# Designing a minibinder against a putative gamma-glutamylcyclotransferase

The target is a putative gamma-glutamylcyclotransferase from a Rhodospirillales bacterium, or possibly one domain of it.

Target sequence: MGVTFFFYGTLTDPDVLASVVGRSVPAADRRRACLDGYRRVARDGASYPILVPDPAARVDGVLVSGLDARDRIRLQRFEGPDYWVDRLSVQGPGGRAVTACVFMPQPWVRGSAEPWDLATWRRRHKRRYIARLRAFGMCDPD

Its binding site combines helices and loops, and facing it is a helical minibinder of 70 residues.

Starting design: MEFSEEQVEQLREAFRKFARLSRREQKRFLQSPDGRELFRRMKQFMQSGGYRKHPEIARNYSVLRRLILQ

The predicted pose of the binder on its target:
């Protein structure tokens, strides 16, 4: 059975996602979406983000479908122990509500005051981030 | 793969030594072969499930991961 995730951070980037799941995910399986009730900030001391509850805010991201149980294991290993998986209602294509898995920060993870956005991250951090993933084997299978 | 108590203590001690380094020294260490090996060993430990008995090593792994991807 397939699993649908909503990504809001570095995994919204197709190159990062492909590295983690070990294959290119087709564009038809990656659809724009948004999550109400949260804002996205840089994690304190990091270039990548977390979600912080904020009833007045929303986060643009990507719904990814067609993921299997092995993909879920790889994603969790990639995110590490500072994130847990919640199931949330996400506003998908055409405004349709979709229940999706979302990586949420554990209680000890702190956000900074800095808003996070993908375009800035791609310009400033992506190359180094991917080089570090490779050098440290963070996307290696099994 | 299961880690022996000796291997677990080796991971603890290696992180303890790392934690005493200055910020500059930590960055240099993590980009060295020794730093990569320490991370690789902790990753194997996390994948083995050993963190259930030794949650402090899971926290140490999280620290290394954050510093690497900073």

Three stretches of the target form the site: a loop from Arg43 to Tyr48, a helix end and loop from Arg77 to Asp82, and a helix and tail from Arg128 to Asp142. The last offers the hydrophobic side chains of Tyr129, Leu133, Phe136 and Met138. The starting binder meets this surface mainly with its third and fourth helices.

All structures and effects on binding described here are computed, and none has been tested by experiment. Each variant is built on the best design so far and compared with it.

Variant 1. R65K changes an arginine in the binder's fourth helix that hydrogen-bonds to the backbone of target Phe78 and rests against Glu79. Applied to this binder, the mutation is predicted to yield tighter binding, and it is carried forward. Lys65 keeps the bond to target Phe78, adds one to the Glu79 backbone and lies against Met138. Its compact charged tip may fit the backbone carbonyls at this helix end better than arginine's broad one.

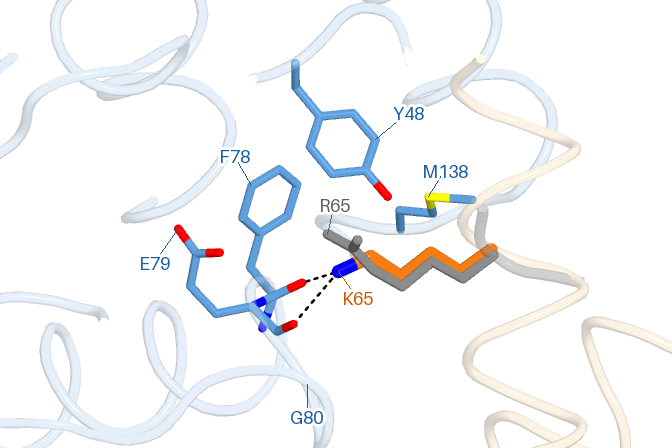
R65K, with the old side chain in gray, the new one in orange, and target Tyr48, Phe78, Glu79, Gly80 and Met138 in blue. Each close-up shows one of several predicted models, with close polar atoms joined by dashes; the discussion ignores those that don't recur across predictions.

Variant 2. I68L alters a fourth-helix residue that sits against target Arg132, Phe136 and Met138, with a backbone hydrogen bond to Arg132. Per the model, it probably lowers affinity, so the binder keeps Ile68. Leucine preserves the hydrogen bond and the hydrophobic partners but stops packing against target Arg132. Since the two side chains are the same size, the position of the branch likely matters.

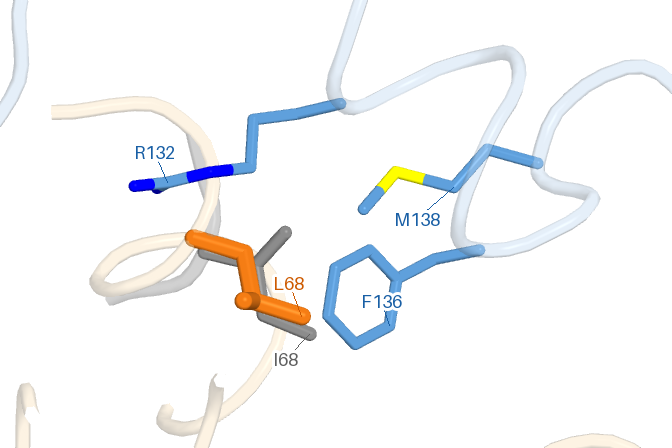
I68L beside target Arg132, Phe136 and Met138.

Variant 3. Y61W enlarges a ring in the fourth helix that leans on target Pro81. The way I read the prediction, this is a large loss for binding, and the tyrosine stays. Tryptophan bonds to the backbone of target Arg77 and reaches Met138. Other contacts appear too, but binder Met46, Ile68 and Leu69 lose touch with target Pro81, Met138 and Tyr48, respectively. The bulkier ring seems to shift the binder at the expense of existing packing.

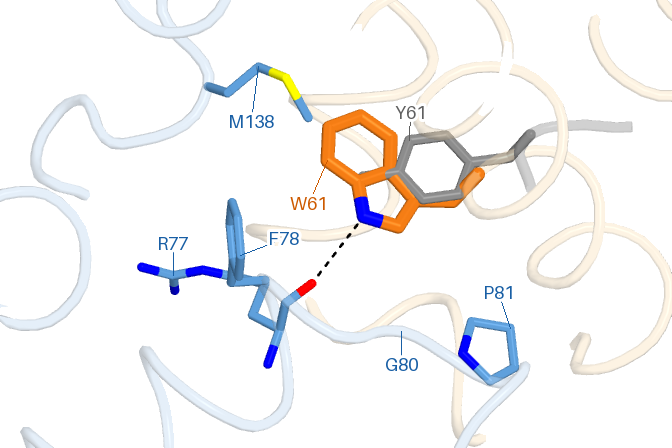
Y61W with target Arg77, Phe78, Pro81 and Met138.

Variant 4. Q70R replaces the binder's last residue, which at this stage only grazes target Gly45, Ala46, Ser47 and Arg128. What it does, basically, is leave predicted binding about where it was, and it is not adopted. Arginine forms a hydrogen bond to the backbone of target Gly45, but such a bond may be worth little at a mobile chain end where water competes.

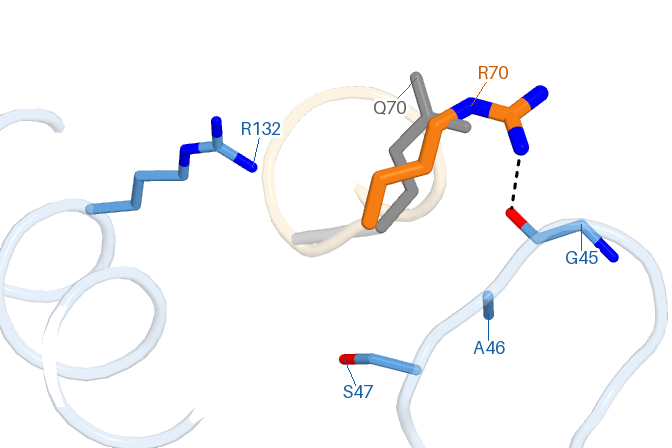
Q70R near target Gly45, Ala46, Ser47 and Arg132.

Variant 5. F39L swaps the third-helix ring that lies against target Phe136 and Met138 for a smaller, branched side chain. The result is expected to be a far looser binder, so phenylalanine remains. The model cannot place this variant reliably, which leaves no new contacts to inspect. Leucine plausibly lacks the reach and flat face needed to cover this patch.

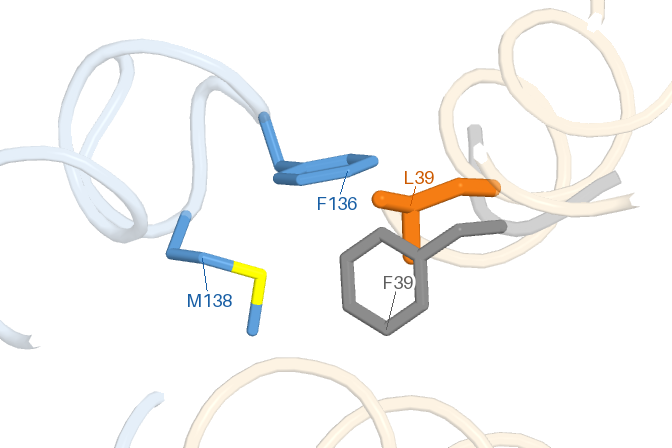
F39L with target Phe136 and Met138.

Variant 6. L69T changes the end of the fourth helix, where leucine nestles among target Tyr48, Tyr129, Leu133 and Met138 and bonds through its backbone to Ser47. Per the model, it probably lowers affinity sharply, and it is dropped. No dependable bound arrangement emerges. A likely explanation is that threonine is too short and polar for this hydrophobic pocket.

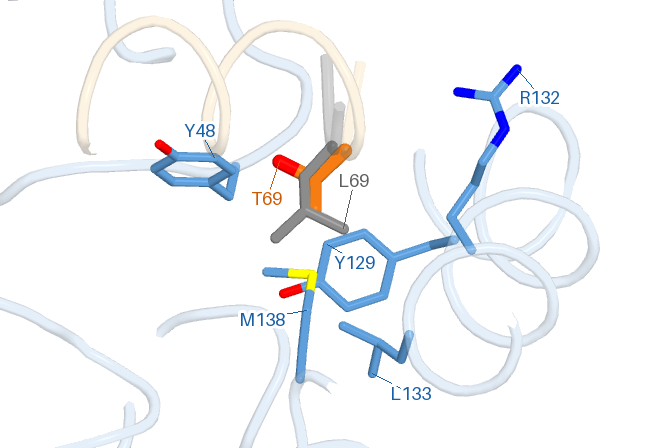
L69T among target Tyr48, Tyr129, Leu133 and Met138.

Variant 7. F39W puts a larger ring where the binder's phenylalanine meets target Phe136 and Met138. As I see the computed result, it is close to a non-event for binding, and the best design so far stands. Tryptophan keeps both partners and bonds to the Phe136 backbone, while binder Ile68 and Leu69 give up some contacts. The gains and losses may cancel, and the position appears to have room for a bigger aromatic.

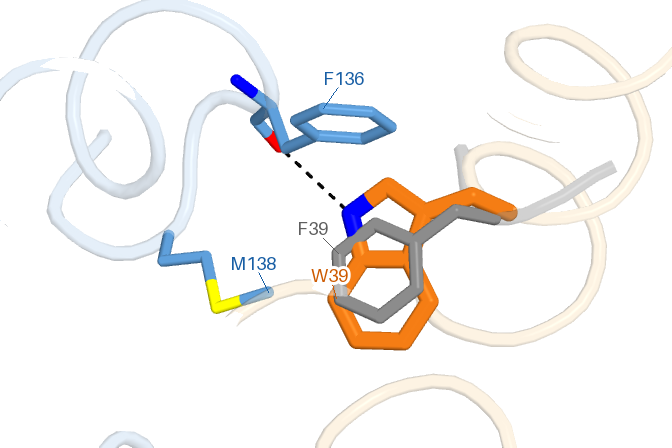
F39W beside target Phe136 and Met138.

Variant 8. Q47K, Y61L and Q70E come together. Binder Gln47, in the third helix, brushes target Arg77 and Asp142; binder Tyr61 rests on target Pro81; and binder Gln70 skims the target's Gly45 loop and Arg128. What the trio does in the model is greatly reduce binding, so none is kept. The lysine meets target Asp142, the leucine has no lasting contact, and the glutamate's backbone bonds to target Arg128. Lost packing on Pro81 could be responsible, as could a positive charge near Arg77, but the effects cannot be separated.

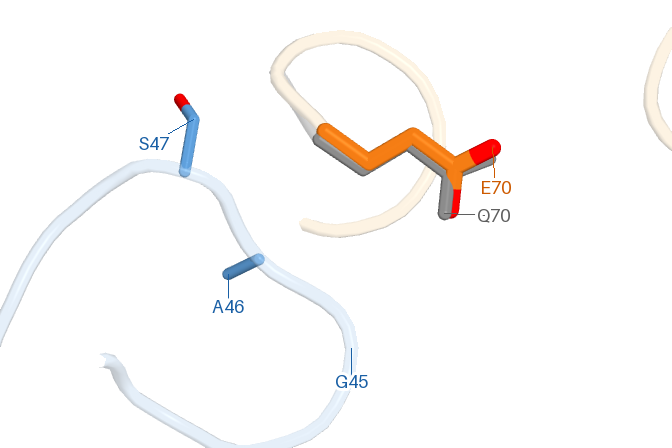
Q70E near target Gly45, Ala46 and Ser47.

Variant 9. I68M puts a long, flexible chain in place of the isoleucine that touches target Arg132, Phe136 and Met138. This yields a far looser binder by prediction, and it is set aside. The modeled complex is too uncertain to show what methionine touches. Taken with I68L, the result suggests that hydrophobicity is not enough here and that isoleucine's compact, beta-branched shape matters.

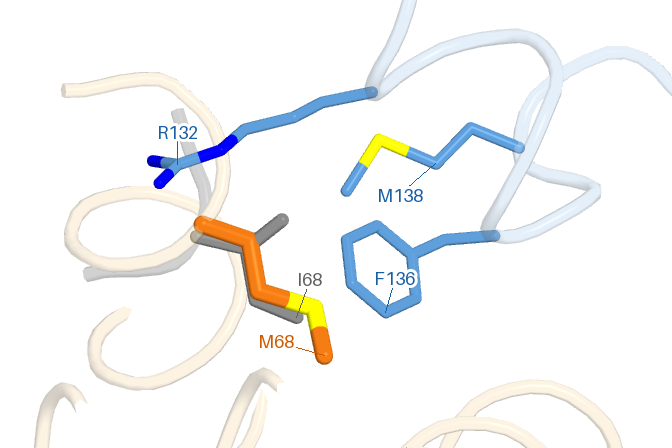
I68M with target Arg132, Phe136 and Met138.

Variant 10. L69F brings a ring to the pocket where the binder's leucine contacts target Tyr48, Tyr129, Leu133 and Met138. According to the model, affinity probably falls a long way, so leucine stays. Phenylalanine holds on to target Tyr129 and Leu133 and picks up Arg132, but leaves Tyr48 and Met138. Binder Lys65 and Ile68 also come away from target Met138, suggesting that the ring is too bulky to settle in without displacing its neighbors.

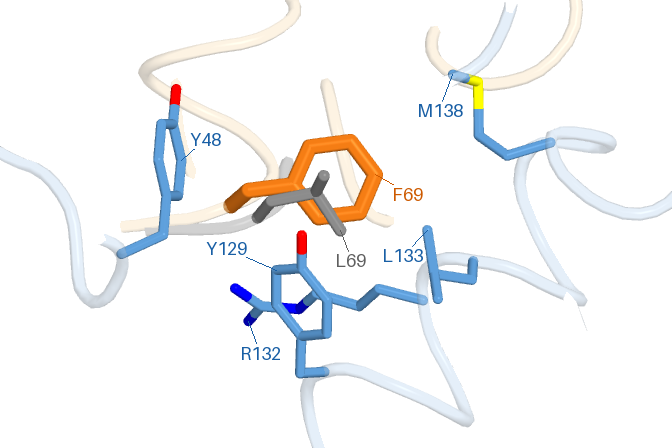
L69F among target Tyr48, Tyr129, Arg132, Leu133 and Met138.

Variant 11. Q31D, G50A and R66L are made at once. Binder Gln31, in the second helix, hardly reaches target Arg132, and binder Gly50 sits in a loop without a regular target partner. Binder Arg66, in the fourth helix, lies against target Arg43, bringing positive charges together. To my eye, the prediction is a gain for binding, and all three are carried forward. Asp31 forms a salt bridge with target Arg132, Ala50 still has no regular partner, and Leu66 settles against target Arg43, Ala46 and Tyr48. Charge pairing, relief of repulsion and added packing could all help, so no single mutation gets the credit.

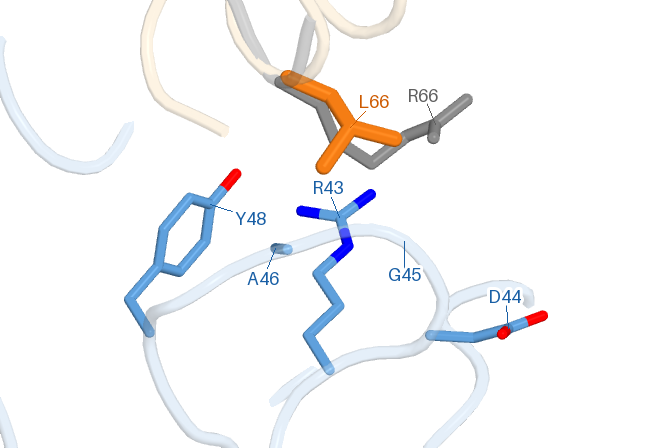
R66L beside target Arg43, Asp44, Gly45, Ala46 and Tyr48.

Variant 12. L66S trims the new leucine, which touches target Arg43, Ala46 and Tyr48, to a small polar residue. What this does, basically, is reduce predicted binding, and leucine is retained. Serine makes only glancing contact with target Gly45 and Tyr48, and binder Lys65 loses its bond to target Glu79. Both serine and leucine avoid the original charge clash, so leucine probably contributes something further through packing.

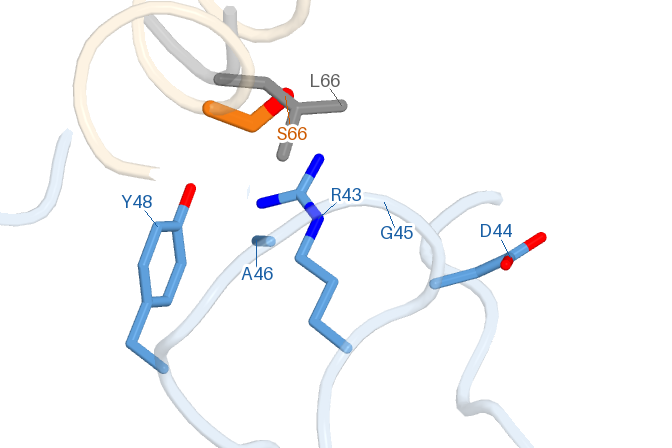
L66S with target Arg43, Gly45, Ala46 and Tyr48.

Variant 13. F39Y, K65R and Q70H are combined. Beforehand, the phenylalanine covers target Phe136 and Met138, the lysine bonds to the backbone of target Phe78 and Glu79, and the glutamine now bonds to target Gly45 and Ser47. Together the mutations yield a looser binder in the model and are discarded. Tyrosine keeps the same partners, arginine loses the Glu79 bond, and histidine rests on Gly45 with a backbone bond to target Arg128. Undoing R65K is a reasonable suspect given the first variant, although it is not isolated here.

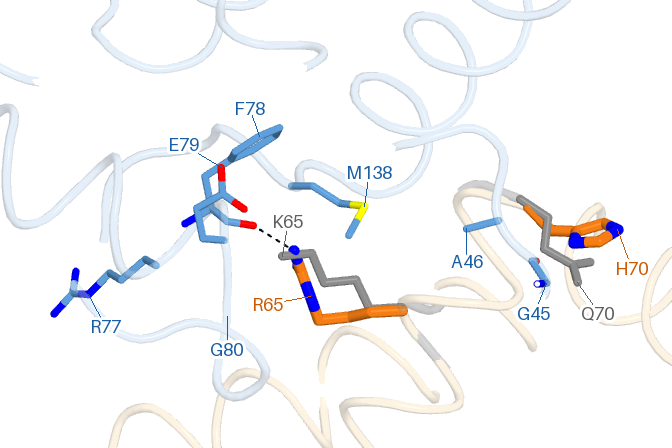
K65R and Q70H with target Gly45, Ala46, Phe78, Glu79 and Met138.

Variant 14. K65G removes the side chain that bonds to the backbone of target Phe78 and Glu79 and lies along Met138. Per the model, it probably lowers affinity, so lysine stays. Glycine keeps only a faint contact with target Met138, and binder Ile68 and Leu69 lose some packing. The missing hydrogen bonds are a likely cause, and glycine may also destabilize the helix.

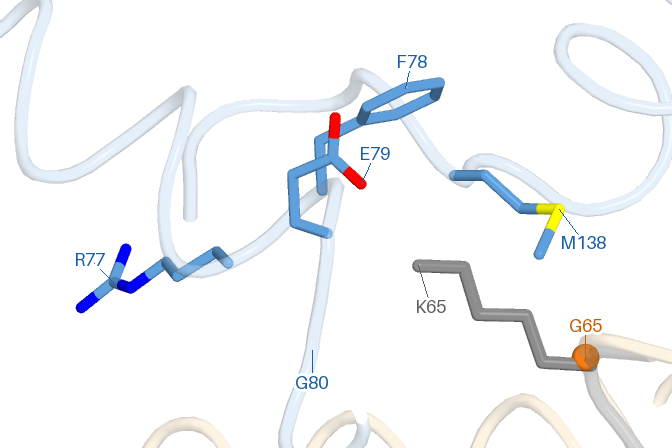
K65G near target Arg77, Phe78, Glu79 and Met138.

Variant 15. L69I moves the branch point of the side chain held by target Tyr48, Tyr129, Leu133 and Met138. The way I see it, this is a predicted loss for binding, and it is not kept. Isoleucine touches the same residues, although binder Gln70 loses its bond to target Gly45 and binder Lys43 gains one to target Phe136. The contacts do not clearly explain the result; leucine may simply match the pocket's shape better.

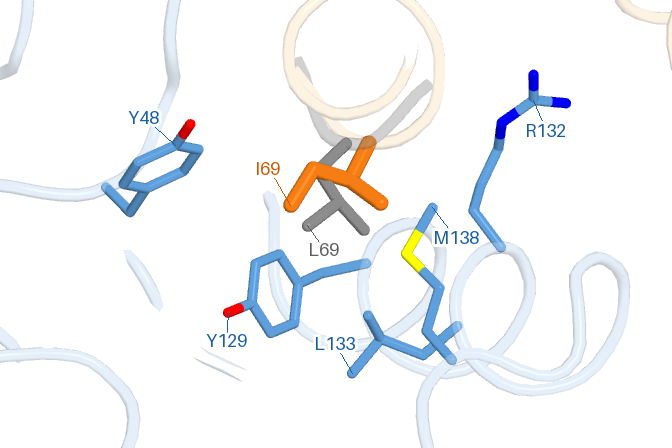
L69I among target Tyr48, Tyr129, Leu133 and Met138.

Variant 16. Q47D places a negative charge in the third helix, where glutamine now rests against target Arg77. What it does, basically, is boost computed binding, and it joins the best design so far. Binder Asp47 keeps that contact and adds a salt bridge and a backbone hydrogen bond to the same arginine. The pairing appears to outweigh repulsion from nearby target Asp142. Elsewhere, binder Lys43 moves its hydrogen bond from the backbone of target Gly137 to that of Asp140, and binder Leu69 loses contact with target Tyr48.

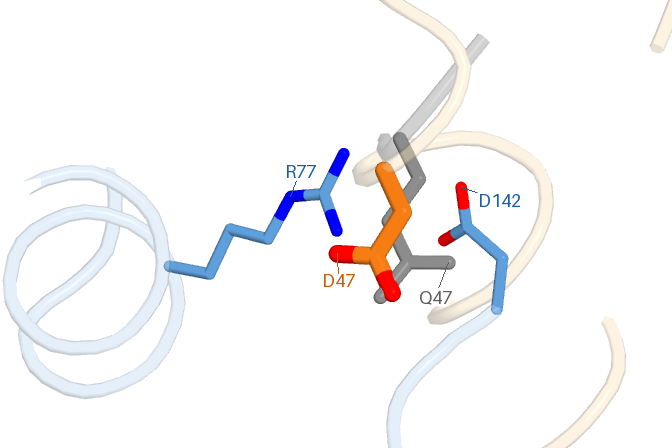
Q47D with target Arg77 and Asp142.

Variant 17. D34K reverses the charge of a third-helix residue that has no persistent contact with the target. It yields a binder predicted to be about equivalent to the best design so far, and aspartate remains. Lysine does not engage the target either, which probably explains why the charge matters so little.

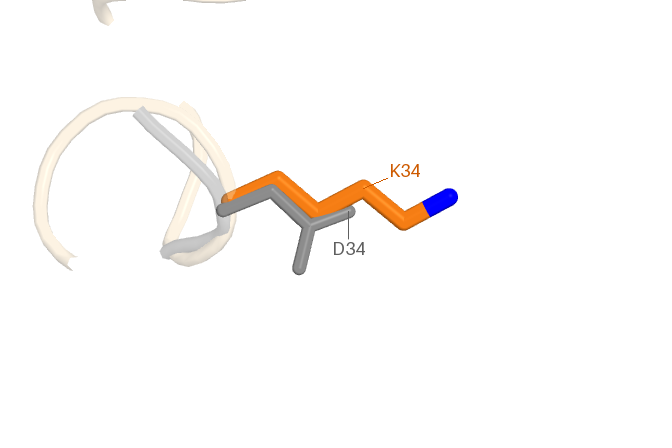
D34K, with no target residue close enough to be drawn.

The best design overall is variant 16, which carries Q31D, Q47D, G50A, R65K and R66L. It is predicted to bind far better than the starting design, and its interface is modeled with confidence.

Final design: MEFSEEQVEQLREAFRKFARLSRREQKRFLDSPDGRELFRRMKQFMDSGAYRKHPEIARNYSVLKLLILQ

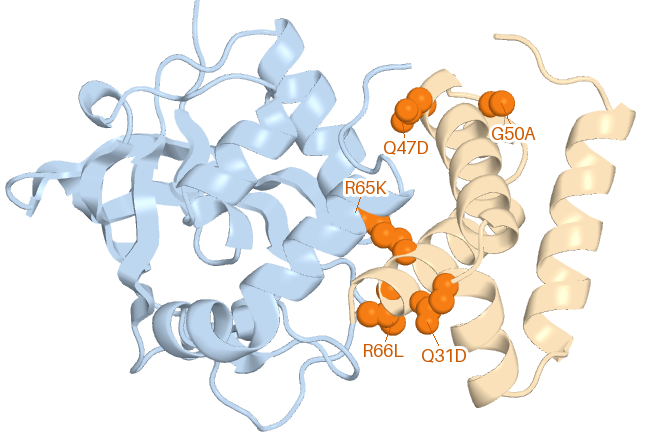
The whole final complex, with the target in pale blue, the binder in pale orange and the side chains that differ from the start as orange spheres.

So what does this target want from a binder? The predictions favor closely fitted hydrophobic packing around target Tyr129, Leu133, Phe136 and Met138. On the binder, that means an aromatic ring at 39, where phenylalanine and tryptophan do about equally well, isoleucine at 68 and leucine at 69. To either side, they favor Tyr61 against target Pro81 and Leu66 against the target loop from Arg43 to Tyr48.

Around that packing, the predictions favor lysine at binder position 65, bonding to the backbone of target Phe78 and Glu79, and aspartate at 47, pairing with target Arg77. Binder Asp31 pairs similarly with target Arg132, though its benefit, like that of Ala50, is not tested alone. Single mutations at binder positions 34 and 70 make little predicted difference.

The models argue against removing the ring at binder position 39, enlarging the one at 61, cutting 65 or 66 down to a very small residue, or reshaping 68 or 69, even by exchanging leucine and isoleucine. A positive charge facing target Arg43 or Arg77 is probably best avoided too, though that evidence comes from combined mutations.